Engineer: Which surface of the target does this nanobody cover? The target is a RelE/ParE family toxin of a type II toxin-antitoxin system from Streptomycetaceae.

Target sequence: MYALKYDATIAAVWDSLPPSVSARLSDVLASACTDPFTVTVPYGEDDGIMRMLVLDEVLVVIYLGHQTKTLHIYQIDYLG

Starting nanobody: EVQLVESGGGLVQAGGSLRLSCVASGIDVSKTLIAWYRQPPGNERDWVATIFRSNIGYADSVKGRFTVSRDNAKNTLYLQMNSLEPEDTATYYCWDQNRNIWGQGTLVTVSS

In silico complex, binder last:
Amino acid sequence: MYALKYDATIAAVWDSLPPSVSARLSDVLASACTDPFTVTVPYGEDDGIMRMLVLDEVLVVIYLGHQTKTLHIYQIDYLG
Amino acid sequence: EVQLVESGGGLVQAGGSLRLSCVASGIDVSKTLIAWYRQPPGNERDWVATIFRSNIGYADSVKGRFTVSRDNAKNTLYLQMNSLEPEDTATYYCWDQNRNIWGQGTLVTVSS
Repeated sequence: MYALKYDATIAAVWDSLPPSVSARLSDVLASACTDPFTVTVPYGEDDGIMRMLVLDEVLVVIYLGHQTKTLHIYQIDYLG
Repeated sequence: EVQLVESGGGLVQAGGSLRLSCVASGIDVSKTLIAWYRQPPGNERDWVATIFRSNIGYADSVKGRFTVSRDNAKNTLYLQMNSLEPEDTATYYCWDQNRNIWGQGTLVTVSS
């Protein structure tokens, strides 16, 4: 199980999302921490590190630290 | 109800081309991450290509040979496969990432 990591910039974007979208994002990221490859696709090259998922109108890019067992949110875009 | 239906598979000689279609209903393909996967005989499903808005990605094994595209008016995705090789033989699926829904698949057989 991967530990979720994100900085203050990501936290601000997450807090600015509509409440129902923010709640669903939390659920999807929890699923990604359990099994990141099942719920994401490669972002860019298929290197097993940069991954992407889409939830309704939110695009999330993450990167994985396999040795540290960490899942880092790199980018959140609200497209709605 | 969300449904994905693949078509366009068949038997083709090495070096040939095929275009696969994935017709969606119950979702809007312009707002949904849809990916193409393939399952070679006796193997696991492998990622092939992804399309979501301006984000397009390909597996290394298909780059330069396969092109994914979307027709929003028909709510359909396409996978144009050129320069086919026997190693491309597989059942091809489209996948709705958000809902974890798969199509029934379409079989592509590439003969040498």

Analyst: A largely hydrophobic patch formed by the target's Val39 to Asp46, a strand carrying Leu53 to Leu55, and Leu59 and Leu79. All three CDRs reach it, as does framework Trp47. Numbering is sequential along each chain, with no antibody scheme. Every structure and binding outcome here comes from a prediction model rather than a measurement.

Engineer: If we swap in L33V, does the nanobody hold on any differently?

Analyst: Yes, its predicted hold is far weaker. Leu33 in CDR1 rests on the target's Val41 and Val54, whereas the mutant has no reliable pose. Valine is probably too short to fill that space.

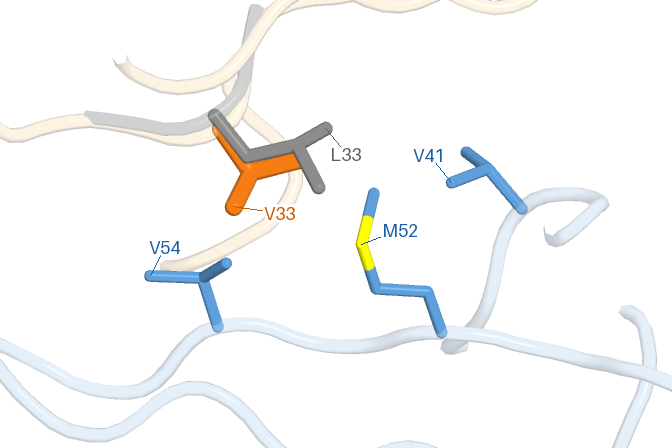
L33V overlaid on the earlier pose near target Val41, Met52 and Val54, with the old side chain gray, the new one orange and target residues blue. The close-ups each come from a single predicted structure, whose polar contacts are dashed; some don't hold up in repeat predictions, and the text doesn't count them.

Engineer: Does K31H with T50Y outperform the starting design?

Analyst: No, it is predicted to underperform badly. Lys31 in CDR1 only grazes target Asp56, and Thr50 in CDR2 sits against target Val41. The mutant finds no convincing placement. Tyrosine may crowd the site, but the two effects can't be separated.

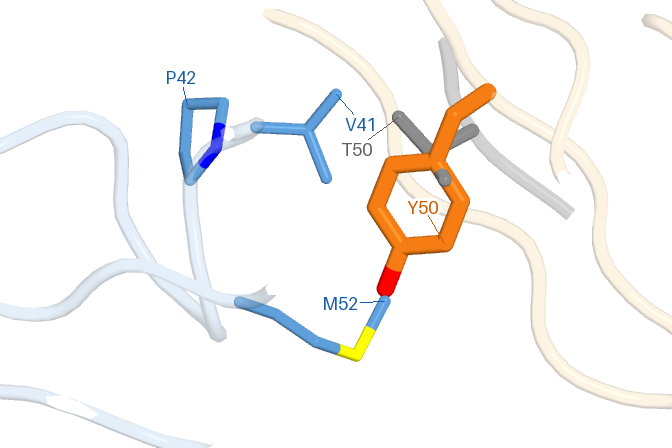
T50Y beside target Val41, Pro42 and Met52.

Engineer: Tell me if F52S with N98G compromises binding.

Analyst: Yes, predicted binding is severely compromised, and the pose becomes uncertain. Phe52 in CDR2 covers the target's Val54, Leu59 and Leu79, while Asn98 in CDR3 meets its Leu55. Serine gives up a broad nonpolar face and glycine may loosen the loop, so either could be responsible.

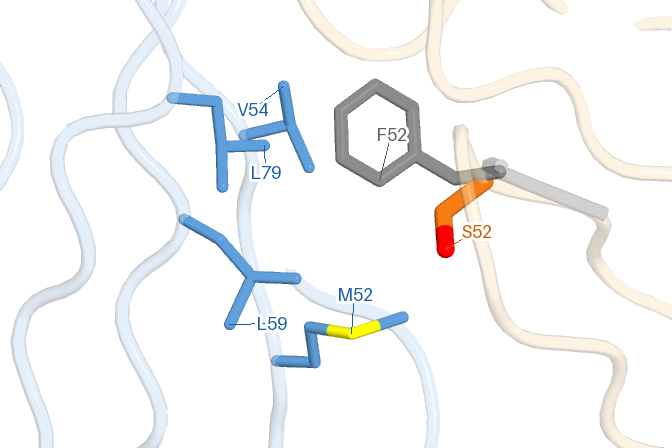
F52S overlaid on the earlier pose near target Met52, Val54, Leu59 and Leu79.

Engineer: Does N55Y change the nanobody's hold?

Analyst: Yes, it is predicted to hold on better. Asn55 in CDR2 only skims the target's Tyr43, Met52 and Leu59. Tyrosine settles against Tyr43 and Met52 and hydrogen-bonds to the target's Gly44 backbone, so a ring with a polar tip seems to suit this spot. This becomes the best design so far.

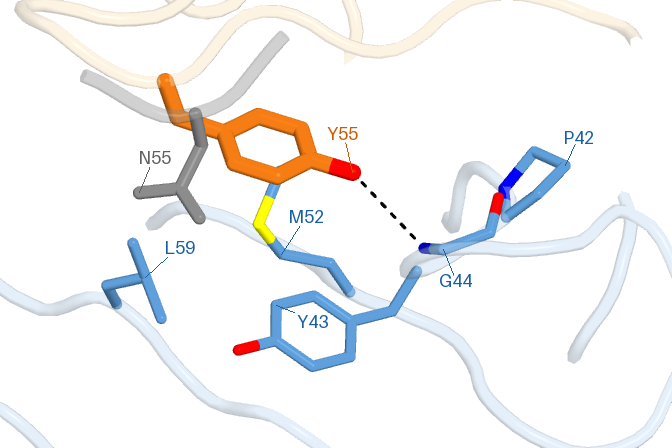
N55Y among target Pro42, Tyr43, Gly44, Met52 and Leu59.

Engineer: Does adding N98L outperform that?

Analyst: No, it falls far behind in the predictions. Asn98 now only brushes the target's Val54, Leu55 and Asp56, and leucine yields no dependable pose. Despite the hydrophobic neighbors, its branched bulk may not fit.

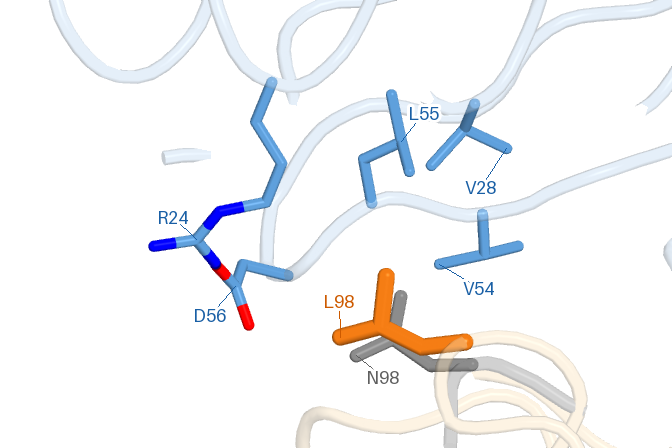
N98L with target Arg24, Val28, Val54, Leu55 and Asp56.

Engineer: Tell me if N98A compromises binding.

Analyst: It doesn't; it strengthens predicted binding. Of asparagine's light contacts, alanine keeps only target Val54. Elsewhere, the nanobody's Leu33 gains target Met52, and its Asp60 no longer sits near the like-charged target Glu45. A smaller residue may let the nanobody seat better. N98A joins N55Y in the best design so far.

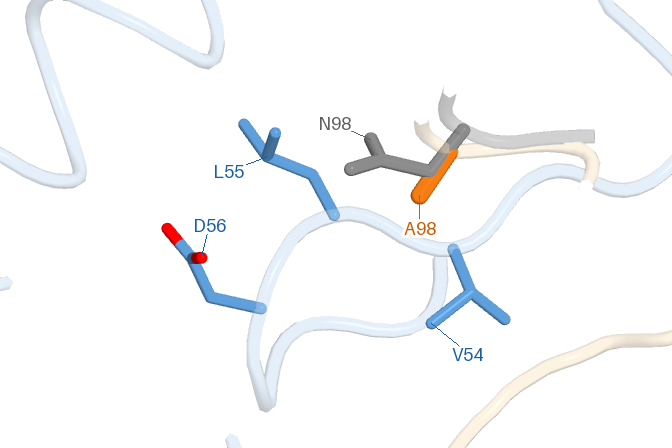
N98A next to target Val54, Leu55 and Asp56.

Engineer: With K31R swapped in, does it hold on any differently?

Analyst: Not really; the predicted hold is about the same. Lys31 has no lasting contact, while arginine forms a salt bridge with target Glu57, and the nanobody's Gln97 gains a hydrogen bond to the target's Val39 backbone. Those gains don't show in the outcome, and Lys31 stays.

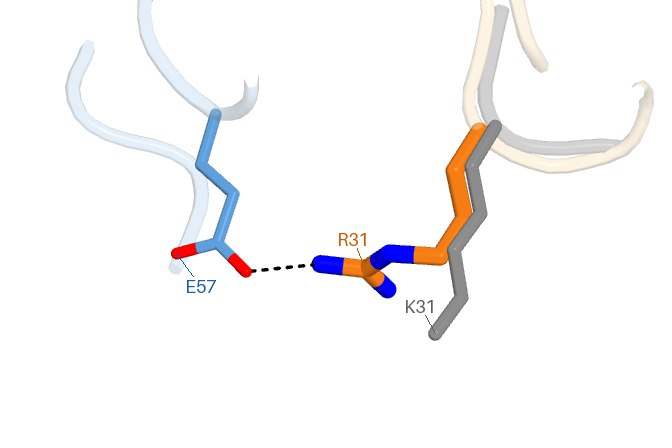
K31R and target Glu57.

Engineer: Does S54D with G57N outperform the best design so far?

Analyst: Yes, it is predicted to, and both CDR2 mutations carry forward. Position 54 has no stable contact either way. Unlike glycine, Asn57 hydrogen-bonds to the target's Gly44 backbone. The nanobody's Gln97 also gains the bond to target Val39, while its Leu33 loses target Met52. The new amide is a plausible contributor, but neither mutation appears alone.

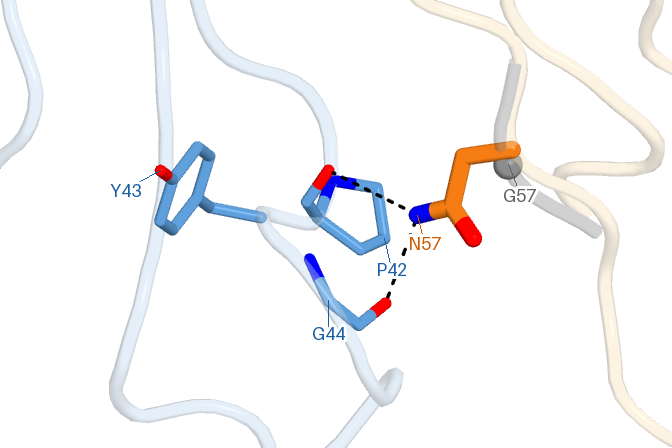
G57N beside target Pro42, Tyr43 and Gly44.

Engineer: Tell me if Q97F compromises binding.

Analyst: Yes, modelled binding suffers greatly. Gln97 in CDR3 hydrogen-bonds to the backbone of target Val39 and Val54 and leans on Leu53 and Val54. Phenylalanine's side chain cannot make such bonds and is bulkier, which may be why no credible pose emerges.

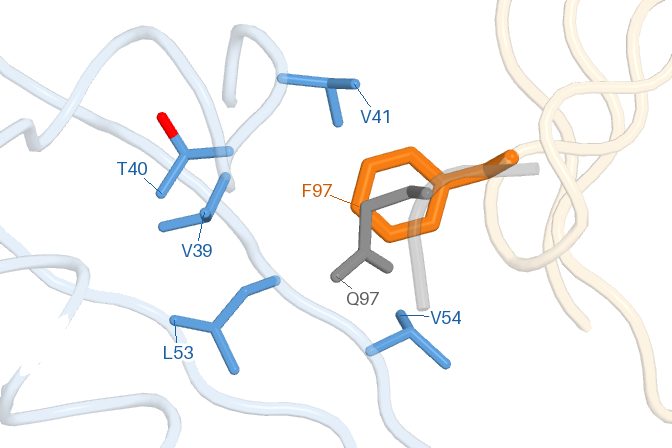
Q97F with target Val39, Thr40, Val41, Leu53 and Val54.

Engineer: If we swap in T50L, is the hold any different?

Analyst: Yes, it is expected to be much weaker. Thr50 by now hardly touches target Val41. Leucine presses against it, but the nanobody's Trp95 loses target Thr38. Extra bulk may push neighboring contacts apart, which would also fit the earlier tyrosine mutant.

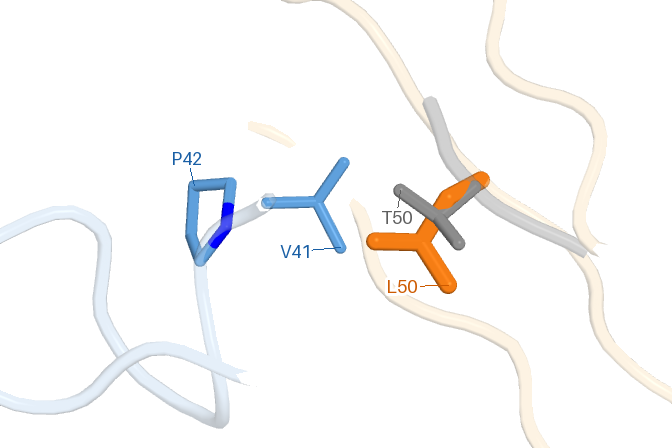
T50L near target Val41 and Pro42.

Engineer: Does D54T with A98S outperform the best design so far?

Analyst: No, they are predicted to perform alike, so neither mutation is kept. The nanobody's position 54 still has no steady partner, and serine at 98 grazes target Val54 just as alanine does. That fits a preference for small side chains at 98.

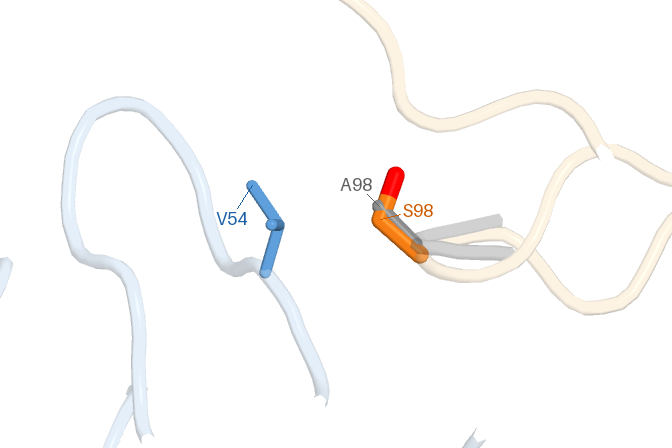
A98S beside target Val54.

Engineer: Tell me if L33E with R53K compromises binding.

Analyst: Yes, heavily, by prediction, and no trustworthy pose remains. Leu33 lies against target Val41 and Val54, while Arg53 in CDR2 pairs with target Glu57 and rests on Leu79. Lysine keeps the positive charge, whereas glutamate puts a charge among nonpolar groups. That makes L33E the likelier cause, though it isn't isolated.

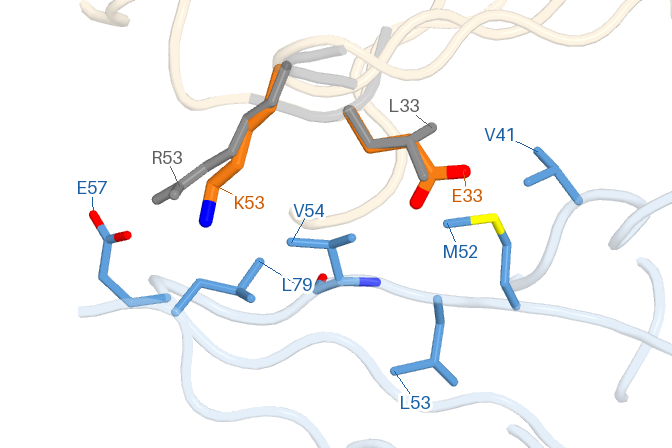
L33E and R53K overlaid on the earlier pose near target Val41, Met52, Leu53, Val54, Glu57 and Leu79.

Engineer: With K31R and W95T together, does it hold on differently?

Analyst: Yes, the computed hold improves, making this the best design so far. Lys31 only skims target Glu57, whereas arginine lies against it and forms a salt bridge. Trp95 in CDR3 covers target Thr38, Val39 and Val41, and threonine gives up those contacts. The nanobody's Gln97 trades its target Val39 bond and Leu53 contact for bonds to the Phe37 and Thr38 backbone. Its Leu33 regains target Met52, and its Phe52 loses target Leu59.

Removing the large ring may let Gln97 reposition. K31R alone makes little difference in an earlier design, but W95T never appears alone, so the credit belongs to the pair.

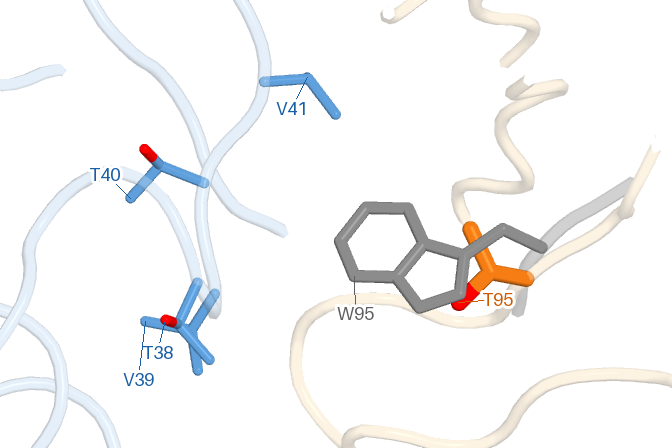
W95T with target Thr38, Val39, Thr40 and Val41.

Engineer: Does Y55F with R99K outperform that design?

Analyst: No, it is predicted to do far worse. Phenylalanine keeps target Met52 but loses tyrosine's Tyr43 contact and Gly44 hydrogen bond. Lysine at 99 in CDR3 preserves arginine's contact with target Leu55 and salt bridge to Asp56. The pose shifts, and the nanobody's Leu33, Arg53 and Ala98 lose target Met52, Glu57 and Leu55, respectively. The missing hydroxyl is a reasonable suspect, but R99K may contribute.

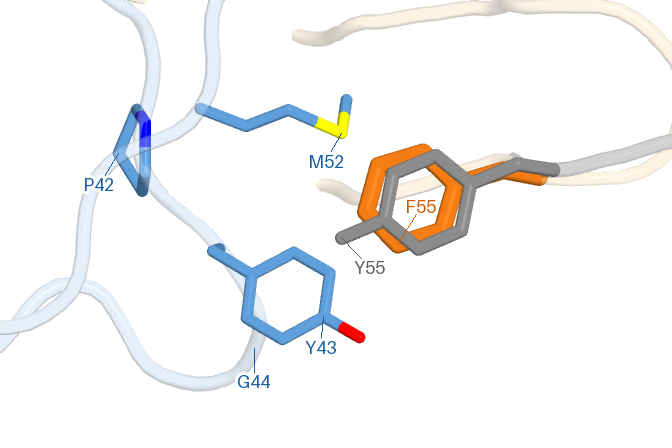
Y55F near target Pro42, Tyr43, Gly44 and Met52.

Engineer: Tell me if R99F compromises binding.

Analyst: Yes, predicted binding drops sharply, with no well-defined pose. Arg99 offers target Leu55 a nonpolar stem and Asp56 a positive tip. A rigid, uncharged ring presumably cannot serve both.

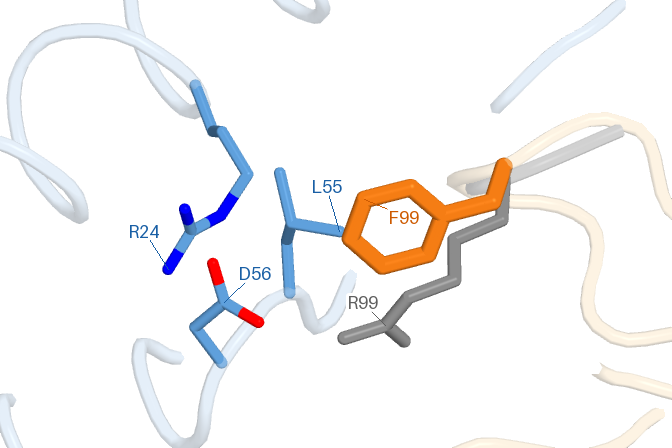
R99F overlaid on the earlier pose near target Arg24, Leu55 and Asp56.

Engineer: If we swap in R53M, does the hold change?

Analyst: Not really; it is modelled as much the same. Methionine keeps arginine's contact with target Leu79 but loses the salt bridge to Glu57. That bridge seems dispensable, perhaps because the nanobody's Arg31 also pairs with Glu57. Arg53 stays.

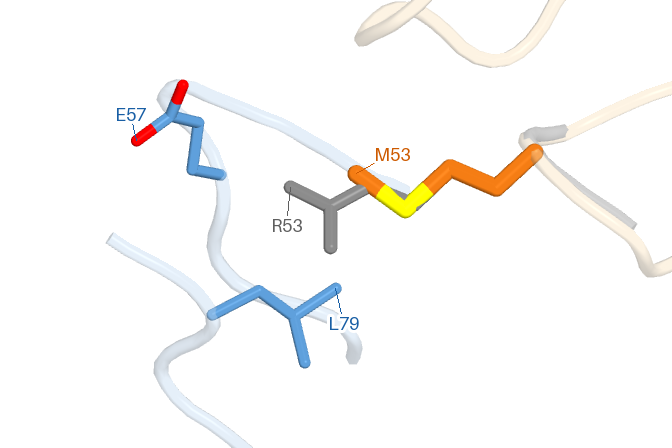
R53M with target Glu57 and Leu79.

Engineer: Which design is best overall?

Analyst: The one carrying K31R, S54D, N55Y, G57N, W95T and N98A. It is predicted to bind far better than the start, with a confidently modelled interface.

Final sequence: EVQLVESGGGLVQAGGSLRLSCVASGIDVSRTLIAWYRQPPGNERDWVATIFRDYINYADSVKGRFTVSRDNAKNTLYLQMNSLEPEDTATYYCTDQARNIWGQGTLVTVSS

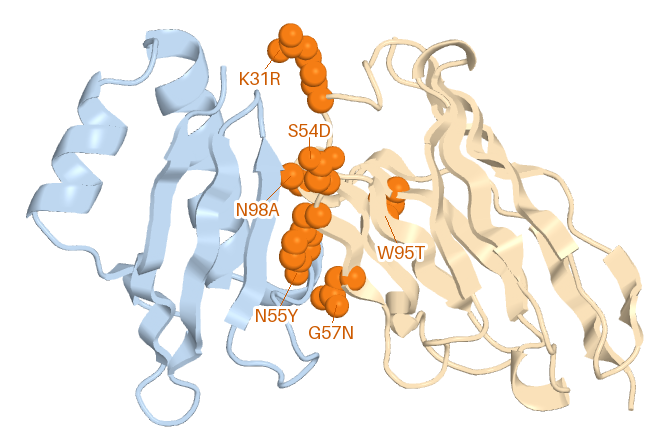
The whole final complex, with the target pale blue, the nanobody pale orange and side chains that differ from the start as orange spheres.

Engineer: So what does this target want from a binder?

Analyst: The predictions favor a nonpolar center ringed by polar contacts. The nanobody's Leu33, Trp47 and Phe52 cover the target's Val41, Pro42, Met52, Val54 and Leu79. Around them, Tyr55 and Asn57 hydrogen-bond to the target's Gly44 backbone, and Gln97 to that of Phe37, Thr38 and Thr40. Arginines at 31 and 99 meet the target's Glu57 and Asp56. On the nanobody, position 53 accepts arginine or methionine, 98 does best small, and 95 can be threonine, at least alongside Arg31.

The predictions disfavor shortening Leu33, adding bulk at 50 or 98, and replacing Gln97 or Arg99 with phenylalanine. On the weaker evidence of paired mutations, they also argue against a charge at 33, serine at 52 and removing the Tyr55 hydroxyl.